Mutating a minibinder against a bacterial DUF1788 protein

Our target is a bacterial DUF1788 domain-containing protein, with this sequence: MNFETDHQEKFQNLAVALAEENRDNIRIEANGGNSILFVYPPKDELKYIEKAKEKYPNAEFIDVREALVEFIDSIGWEDFKDYYKGYQTEPENIFRDSDDEEKLESLIIGKIKKAINEEKLPFLIHTGALFGTEIENIHIVENPEVMKFGIPLVVFYPADIQPDGQIKYLGFKPASKYRCKLVK

The 92-residue minibinder that serves as our starting reference is: GPLTLEEVLDTIDDPKSFSRQFVLAQTAPFDFDADIDYENLRPNGRELVRIFRRQFIGELEEALAEAEDEEEREELQELLDYLREKQKEVFG

A model of the two together, with the target as the first chain:
Amino acid sequence: MNFETDHQEKFQNLAVALAEENRDNIRIEANGGNSILFVYPPKDELKYIEKAKEKYPNAEFIDVREALVEFIDSIGWEDFKDYYKGYQTEPENIFRDSDDEEKLESLIIGKIKKAINEEKLPFLIHTGALFGTEIENIHIVENPEVMKFGIPLVVFYPADIQPDGQIKYLGFKPASKYRCKLVK
Amino acid sequence: GPLTLEEVLDTIDDPKSFSRQFVLAQTAPFDFDADIDYENLRPNGRELVRIFRRQFIGELEEALAEAEDEEEREELQELLDYLREKQKEVFG
């Protein structure tokens, strides 16, 4: 099936999951988590994001790629380059182990918290950008503050769903079992 | 031999924000519909895109070699063919 036929059902399922009367069910299905994992084929990511912005114009779209740019800029390119070279066998550790003002994870959590303080649905998009950072989606969705917020986090999760129901993150990587409500 | 990631990073000394080009290059393999304006990338930014795509293609090749299910193998091969075509369009 393709985007034209699939996206309508996926967005209907998302709307049902986000309906006010169903929000307590998110925590039940997510074993105490308060996040929705919205799954779509990696090749259709831009189409799903564009459609989501049409359907949720008041949501806050938090782009992980922009968070990465902001993180690197907070360190400065010359210092980031030096850190990256210092971790050359495990360069992804700079995104997790930085001793500077804020970790990448903390920056993303801060953006989610800001959206919720403004009473907006937080939509985390381009989450494939976490690949190679050692920051995984599990670090965000199982963060204690995220789990306690009164508004659920929607995580845009580019993945292929196999016939046996197995989820392949970015098309190839077996997905972790997240404390999330799955919307596929 | 081909430049390593560290060697390419050593060529980047421009104080103007290169962070966007680095992030764009790192994420290009995962943003399959990205419309990257290669003519406006710096030469070392273009080389980063080549390196990160080659690395991701390598990950898919390893996944394909380990896949036992025929349908899974077909899906991985289709994704590989797509990414290899994208690489050829830009870098030959």
């Amino acid at each position: 099936m393709n985007f034209e036929t699939d996206h309508q059902e996926k967005f209907q399922n998302l709307a049902v999951a986000l309906a006010e009367e169903n929000r307590d069910n998110i925590r039940i299905e997510a074993n105490g988590g308060n996040s929705i994992l919205f799954v779509y084929p990696p090749k259709d990511e831009l189409k799903y994001i564009e459609k989501a912005k049409e359907k949720y114009p008041n949501a806050e779209f938090i782009d992980v790629r922009e968070a990465l740019v902001e993180f690197i800029d907070s360190i400065g390119w010359e210092d980031f380059k030096d850190y990256y070279k210092g971790y050359q066998t495990e360069p992804e550790n700079i995104f997790r182990d930085s001793d500077d003002e804020e970790k990448l994870e903390s920056l993303i959590i801060g953006k989610i918290k800001k959206a919720i303080n403004e009473e907006k649905l937080p939509f985390l998009i381009h989450t494939g950008a976490l690949f190679g950072t050692e920051i995984e989606n599990i670090h965000i969705v199982e963060n204690p503050e995220v789990m306690k917020f009164g508004i659920p986090l929607v995580v845009f999760y580019p993945a292929d769903i196999q016939p046996d129901g197995q989820i392949k993150y970015l098309g190839f990587k077996p997905a972790s079992k997240y404390r999330c409500k799955l919307v596929k | 031999g081909p430049l390593t990631l560290e060697e390419v990073l050593d060529t980047i000394d421009d104080p103007k924000s290169f962070s966007r080009q680095f992030v764009l290059a790192q994420t290009a393999p995962f943003d399959f519909d990205a419309d990257i304006d290669y003519e406006n990338l710096r030469p070392n930014g273009r080389e980063l895109v080549r390196i990160f795509r080659r690395q991701f293609i390598g990950e898919l090749e390893e996944a394909l070699a380990e896949a036992e299910d025929e349908e899974e193998r077909e899906e991985l091969q289709e994704l590989l063919d797509y990414l290899r075509e994208k690489q050829k369009e830009v870098f030959g």

Every gain, loss or lack of effect described here is a computed estimate, as is every structure, and none is a measurement.

We begin with S19H, in the binder's second helix, which is expected to reduce affinity. In the reference, this serine sits against the target's I72 and makes a hydrogen bond to its D73. With histidine, the binder can no longer be placed on the target reliably. The ring may be too large for a spot that suits a small hydroxyl side chain, and we keep the serine.

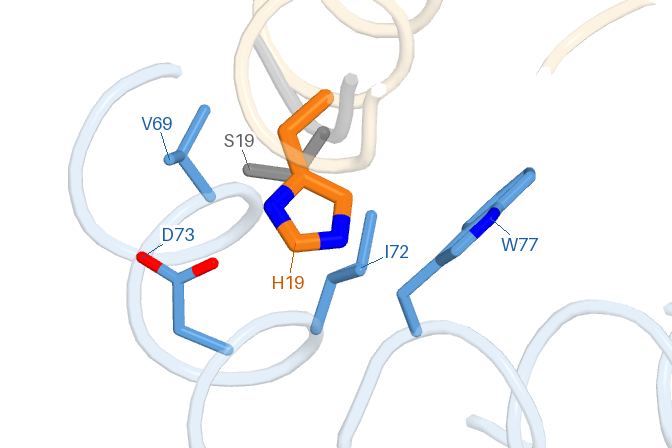
S19H near target residues V69, I72, D73 and W77, with the old side chain in gray, the new one in orange and the target's residues in blue. Each close-up shows one of several predicted models, with close polar atoms joined by dashes; the text goes by what most predictions agree on, which may be fewer bonds.

Next door in the same helix, F18Y leaves predicted affinity about where it was. Phenylalanine rests against the target's W77, and so does tyrosine. The added hydroxyl finds no steady partner on the target, so the two rings seem to be doing the same job. The reference stays as it is.

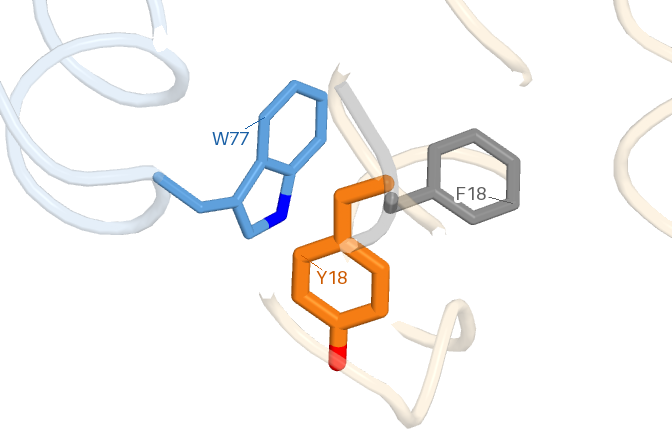
F18Y beside the target's W77.

In the loop after the second helix, F30N is expected to make little difference to affinity. The phenylalanine lies against target residues F131 and L170. Asparagine keeps both neighbors and adds a hydrogen bond to the target backbone at G128. Perhaps that bond only repays the loss of hydrophobic surface and the cost of taking water away from an amide. We leave this mutation behind.

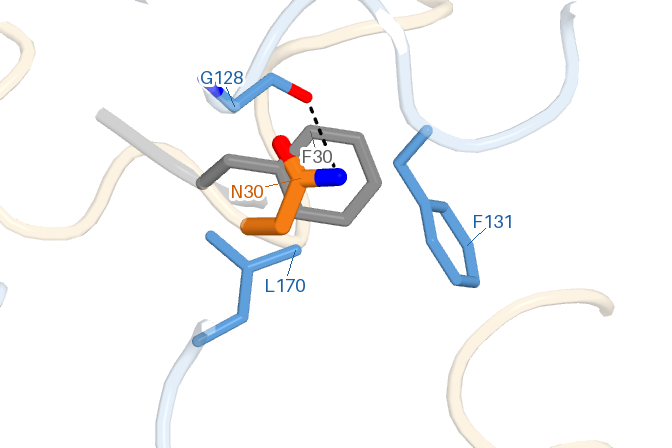
F30N with G128, F131 and L170 of the target.

Back in the second helix, we try F22V, and predicted affinity falls. The binder's F22 nestles among the target's I72, F80 and Y84, a hydrophobic and largely aromatic patch. The valine variant has no dependable bound arrangement. A short, branched side chain probably cannot span that patch as a phenyl ring does, so F22 stays.

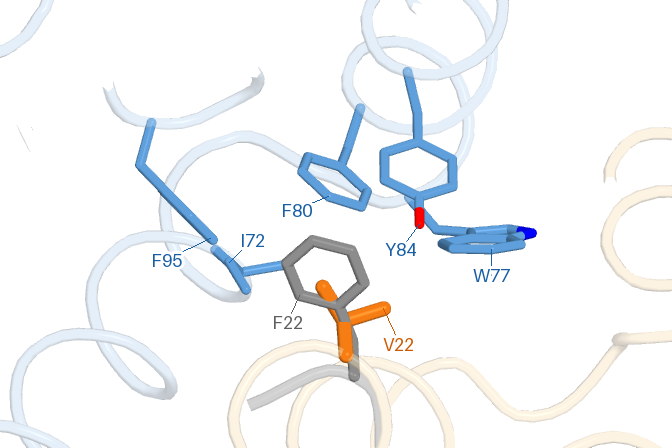
F22V among target residues I72, W77, F80, Y84 and F95.

The next variant combines D13S, in the loop after the first helix, with S19L. Together they are expected to reduce affinity. The binder's D13 has no lasting contact with the target, whereas S19 meets the target's I72 and D73, and after the change the binder's placement is uncertain. Leucine cannot make serine's hydrogen bond, and the histidine result also casts suspicion on position 19, but we cannot separate the two mutations. Neither is kept.

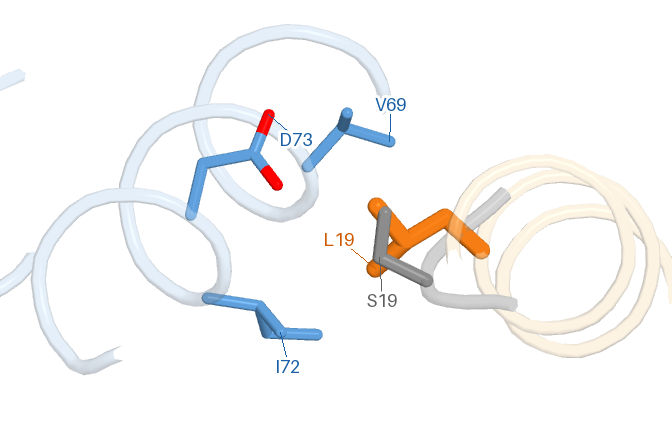
S19L alongside the target's V69, I72 and D73.

With S19V alone, predicted affinity is roughly unchanged. The binder shifts, however, and valine meets target residues R65, L68 and V69 in place of I72 and D73. Elsewhere, the binder's D13 gains a backbone hydrogen bond to target W77, and its P15 and F18 reach target I72. In exchange, binder L9 leaves target W77, and binder F22 leaves target F80 and Y84. The gains and losses appear to cancel, and we stay with serine.

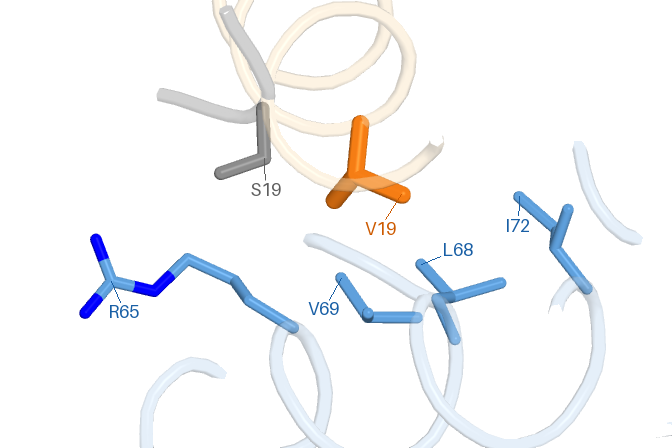
S19V with target residues R65, L68, V69 and I72, the old binder superimposed on the new pose.

One helical turn along, V23Q is also expected to be about neutral for affinity. Valine touches the target's R65, L68 and V69, while the longer, polar glutamine lies against its R65 and A129. Again the binder moves. Its D13 gains a backbone hydrogen bond to target W77, and its P15 finds target V69 and I72, but binder L9 loses W77 and binder S19 loses I72 and D73. This looks like another even trade, and it is not adopted.

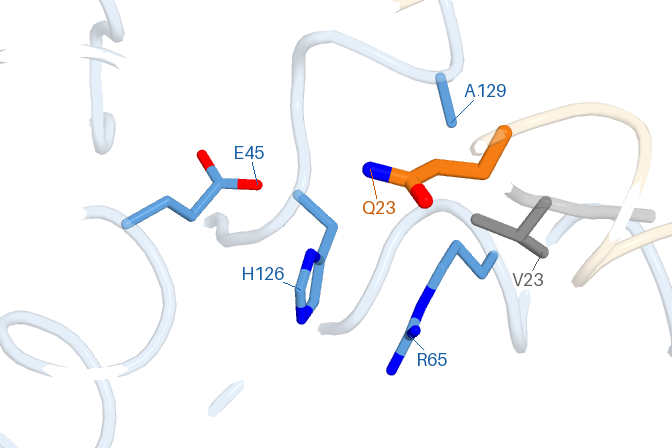
V23Q with target residues E45, R65, H126 and A129, the old binder superimposed on the new pose.

Returning to position 22, we find that F22M is expected to reduce affinity. Where phenylalanine fits against the target's I72, F80 and Y84, methionine leaves us without a trustworthy bound structure. It is hydrophobic and longer than valine, yet neither can stand in for phenylalanine. That suggests the patch prefers a broad, rigid ring, and we retain F22.

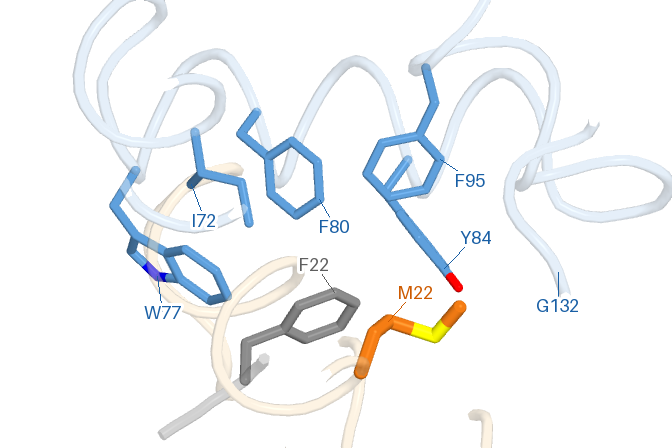
F22M near target residues I72, W77, F80 and Y84, the variant overlaid on the earlier design's pose.

Now take F18A, in the same helix, which is expected to enhance affinity greatly. Alanine still touches the target's W77, as phenylalanine did. In the binder's first helix, D10 gains a salt bridge to target K81, while L5 loses contact with target Y84. Since phenylalanine and tyrosine fare alike here, one reading is that either ring crowds W77, and a methyl group lets the binder settle more comfortably around it. This variant becomes the reference.

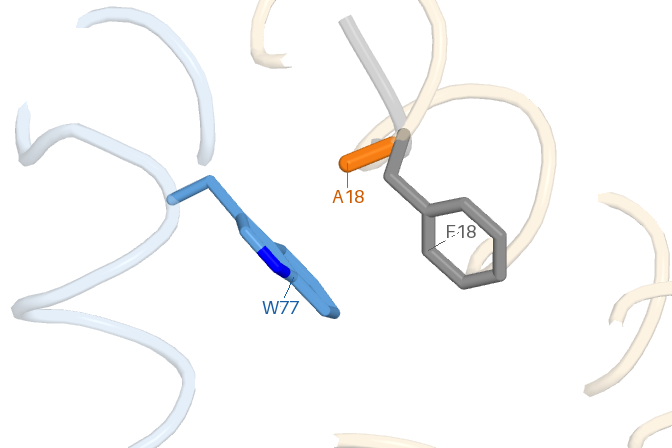
F18A next to W77 of the target.

On that background, E72D in the fourth helix has no appreciable effect on predicted affinity. Glutamate lies along the target's K168 and forms a salt bridge with it. The shorter aspartate gives up the close packing but preserves the bridge, so either acid appears adequate for this lysine. We keep glutamate.

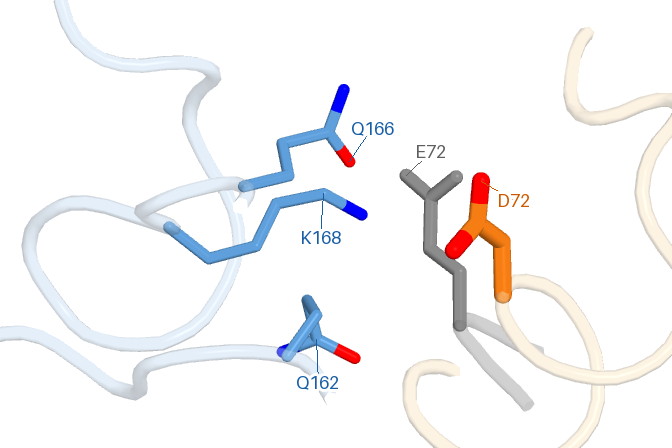
E72D with the target's Q162, Q166 and K168.

The opposite swap, D33E, in the loop after the second helix, is expected to leave affinity much the same. Aspartate rests against the target's K43, whereas glutamate only grazes its K43 and L46. The charge is conserved, and the exact fit here seems to matter little. The reference does not change.

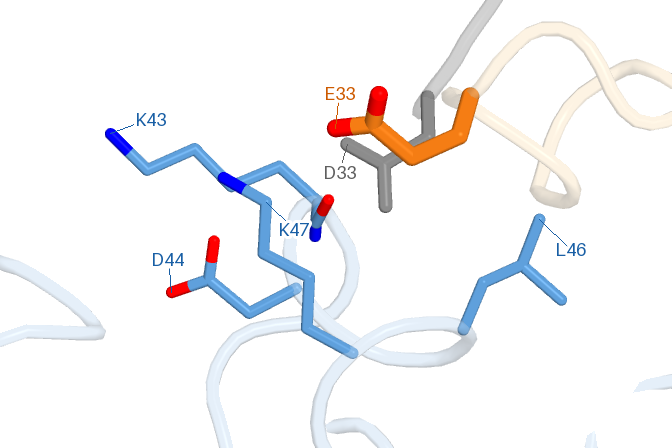
D33E near target residues K43, D44, L46 and K47.

Moving to the first helix, we make E6P, and predicted affinity holds about level. Proline touches the target's K85 just as glutamate does, although the binder loses the bridge from its D10 to target K81 and the contact from its F52 to target Y84. Proline often disrupts helices, but it may be tolerated this close to the start of one. It is not carried forward.

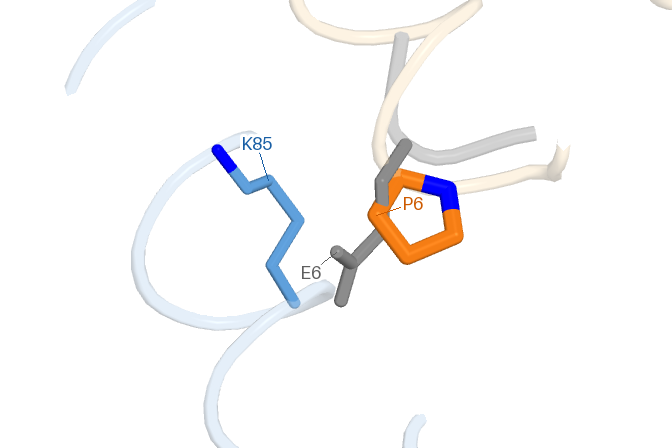
E6P beside the target's K85.

A turn further along that helix, L9Y is expected to reduce affinity sharply. Leucine is tucked against target residues W77 and K81, and with tyrosine no convincing complex emerges. Leucine suits both the tryptophan ring and the hydrocarbon stem of the lysine, and the space probably cannot take a larger, stiffer side chain with a polar tip. L9 remains.

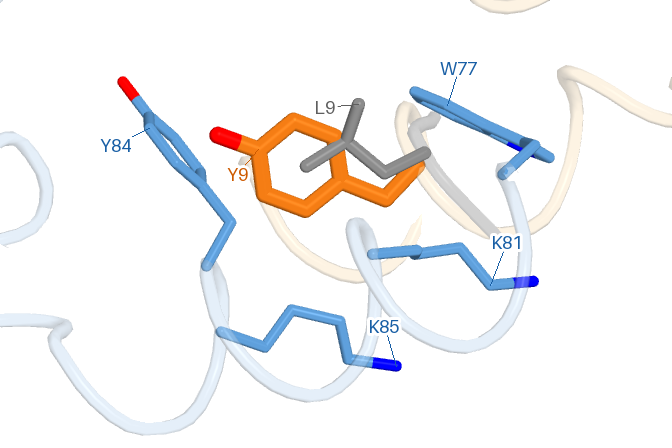
L9Y among the target's W77, K81, Y84 and K85.

In the loop that follows, I12M neither enhances nor reduces predicted affinity to any real degree. Both residues lean on the target's W77 and hydrogen bond to it through their backbone, a bond that needs no particular side chain. The bridge from binder D10 to target K81 disappears again, at little apparent cost. We stay with isoleucine.

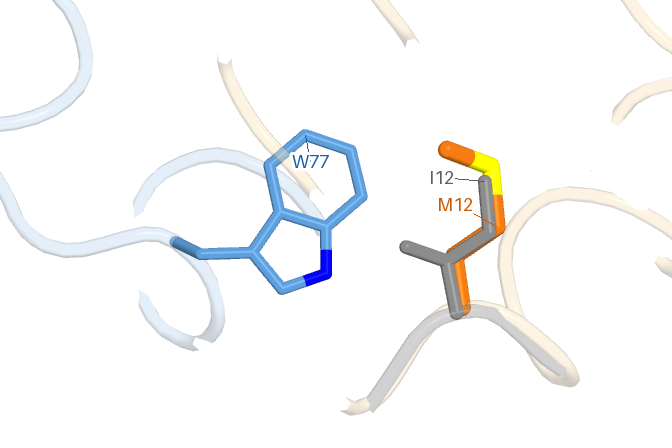
I12M with target residue W77.

Over in the third helix, L60I is expected to enhance affinity. Leucine and isoleucine both contact the target's F172, but in the variant the binder's F56, one turn away, also reaches target F131. The two side chains are the same size and differ in where they branch, so the benefit may come from a snugger fit of this helix against the target's aromatic rings. L60I joins F18A in the reference.

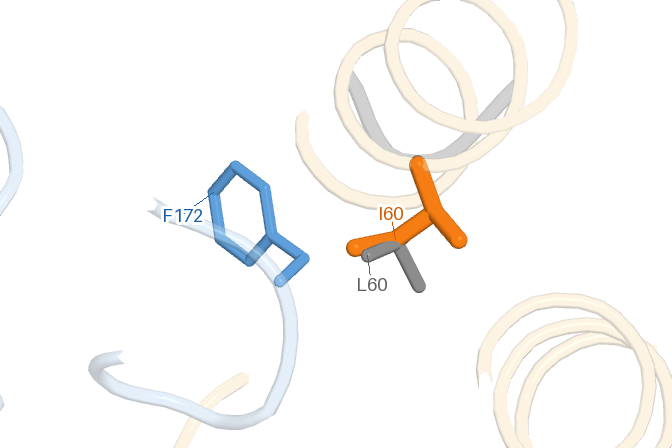
L60I beside the target's F172.

We next pair A28P, in the loop after the second helix, with G45V, in the third helix, and predicted affinity rises. Alanine has no persistent target contact, whereas proline sits against the target's G128 and F131. Nearby, binder F30 trades target F131 for P42, binder F32 leaves target P42, and binder D33 leaves target L46. Position 45 makes no lasting contact with the target before or after. Proline may stiffen the loop while adding hydrophobic surface, and valine may act within the binder, but neither is tested alone, so the credit belongs to the pair. Both enter the reference.

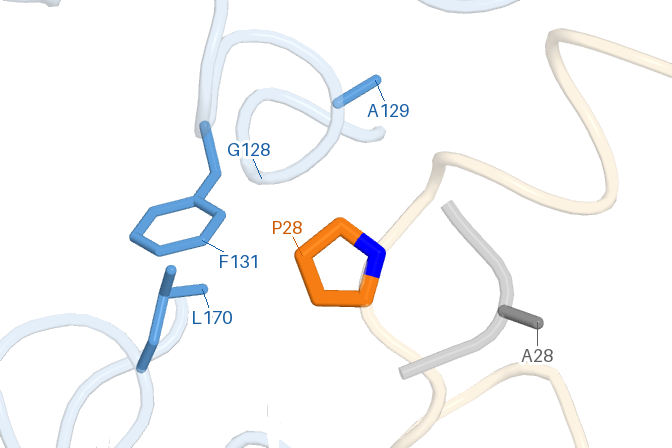
A28P with target residues G128, A129, F131 and L170, the old binder superimposed on the new pose.

In the same loop, D31S is expected to have essentially no effect on affinity. Aspartate only brushes the target's P42 and L46, and serine has similarly glancing encounters with its E45, L46, R65 and H126. Neither is firmly engaged, which may be why removing the charge matters so little. We keep D31.

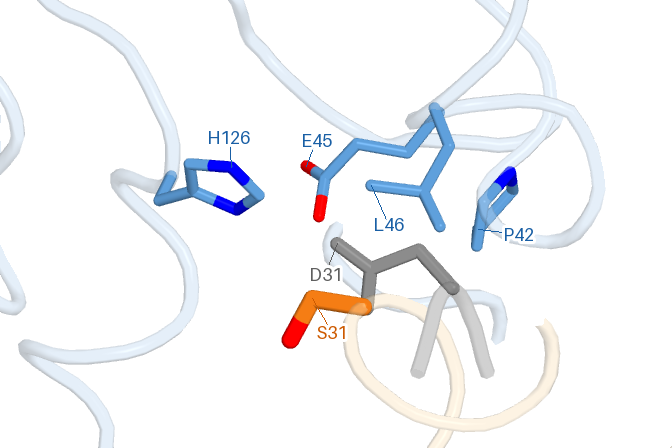
D31S near the target's P42, E45, L46 and H126.

Near the start of that loop, T27I leaves predicted affinity about the same. Threonine touches the target's A129, while isoleucine lies against its R65 instead, and the bridge from binder D10 to target K81 appears. Swapping one modest contact for another seems to bring no net benefit, so the reference stands.

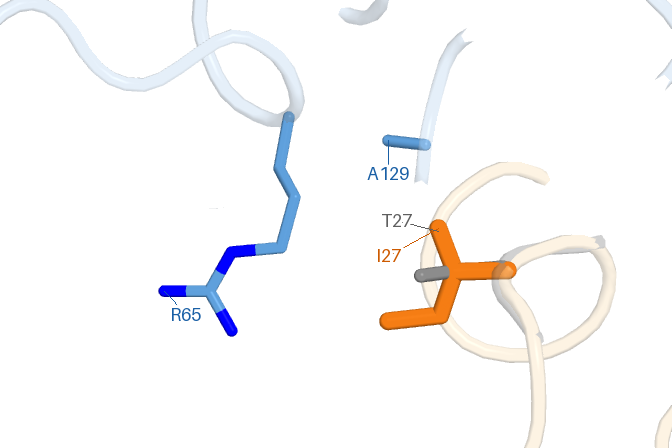
T27I with target residues R65 and A129.

The best design overall carries F18A, A28P, G45V and L60I. It is expected to bind far more strongly than the starting design, and its interface is predicted with confidence. Its sequence is: GPLTLEEVLDTIDDPKSASRQFVLAQTPPFDFDADIDYENLRPNVRELVRIFRRQFIGEIEEALAEAEDEEEREELQELLDYLREKQKEVFG

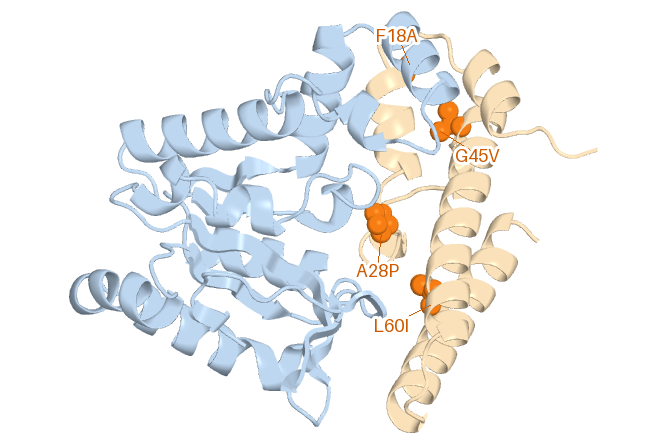
The whole final complex, with the target in pale blue, the binder in pale orange and the side chains that differ from the start as orange spheres.

So what does this target want from a binder? The predictions favor carefully sized hydrophobic side chains around the target's I72, W77, F80 and Y84. On the binder, that means phenylalanine at 22, leucine at 9 and, above all, a small alanine at 18, with isoleucine or methionine at 12 offering a backbone hydrogen bond to W77. The binder's S19 and V23 appear to set the position of the second helix, with the serine hydrogen bonding to target D73.

They also favor close packing around the target's G128, F131 and F172. Here the binder supplies the aromatic F56, a branched isoleucine at 60 and L76, together with proline at 28, whose benefit is seen only alongside valine at 45. Salt bridges complete the modelled interface, joining binder D10, R20 and E72 to target K85, E66 and K168 respectively, and either acid serves at 72.

The choices to avoid, by these predictions, are an aromatic ring at binder position 18, tyrosine at 9, valine or methionine at 22, and histidine or probably leucine at 19. The mutations tried at binder positions 6, 27, 30, 31 and 33 change little, even when a new hydrogen bond or salt bridge appears. Predicted affinity responds most to the size and shape of the side chains that meet the target's hydrophobic patches.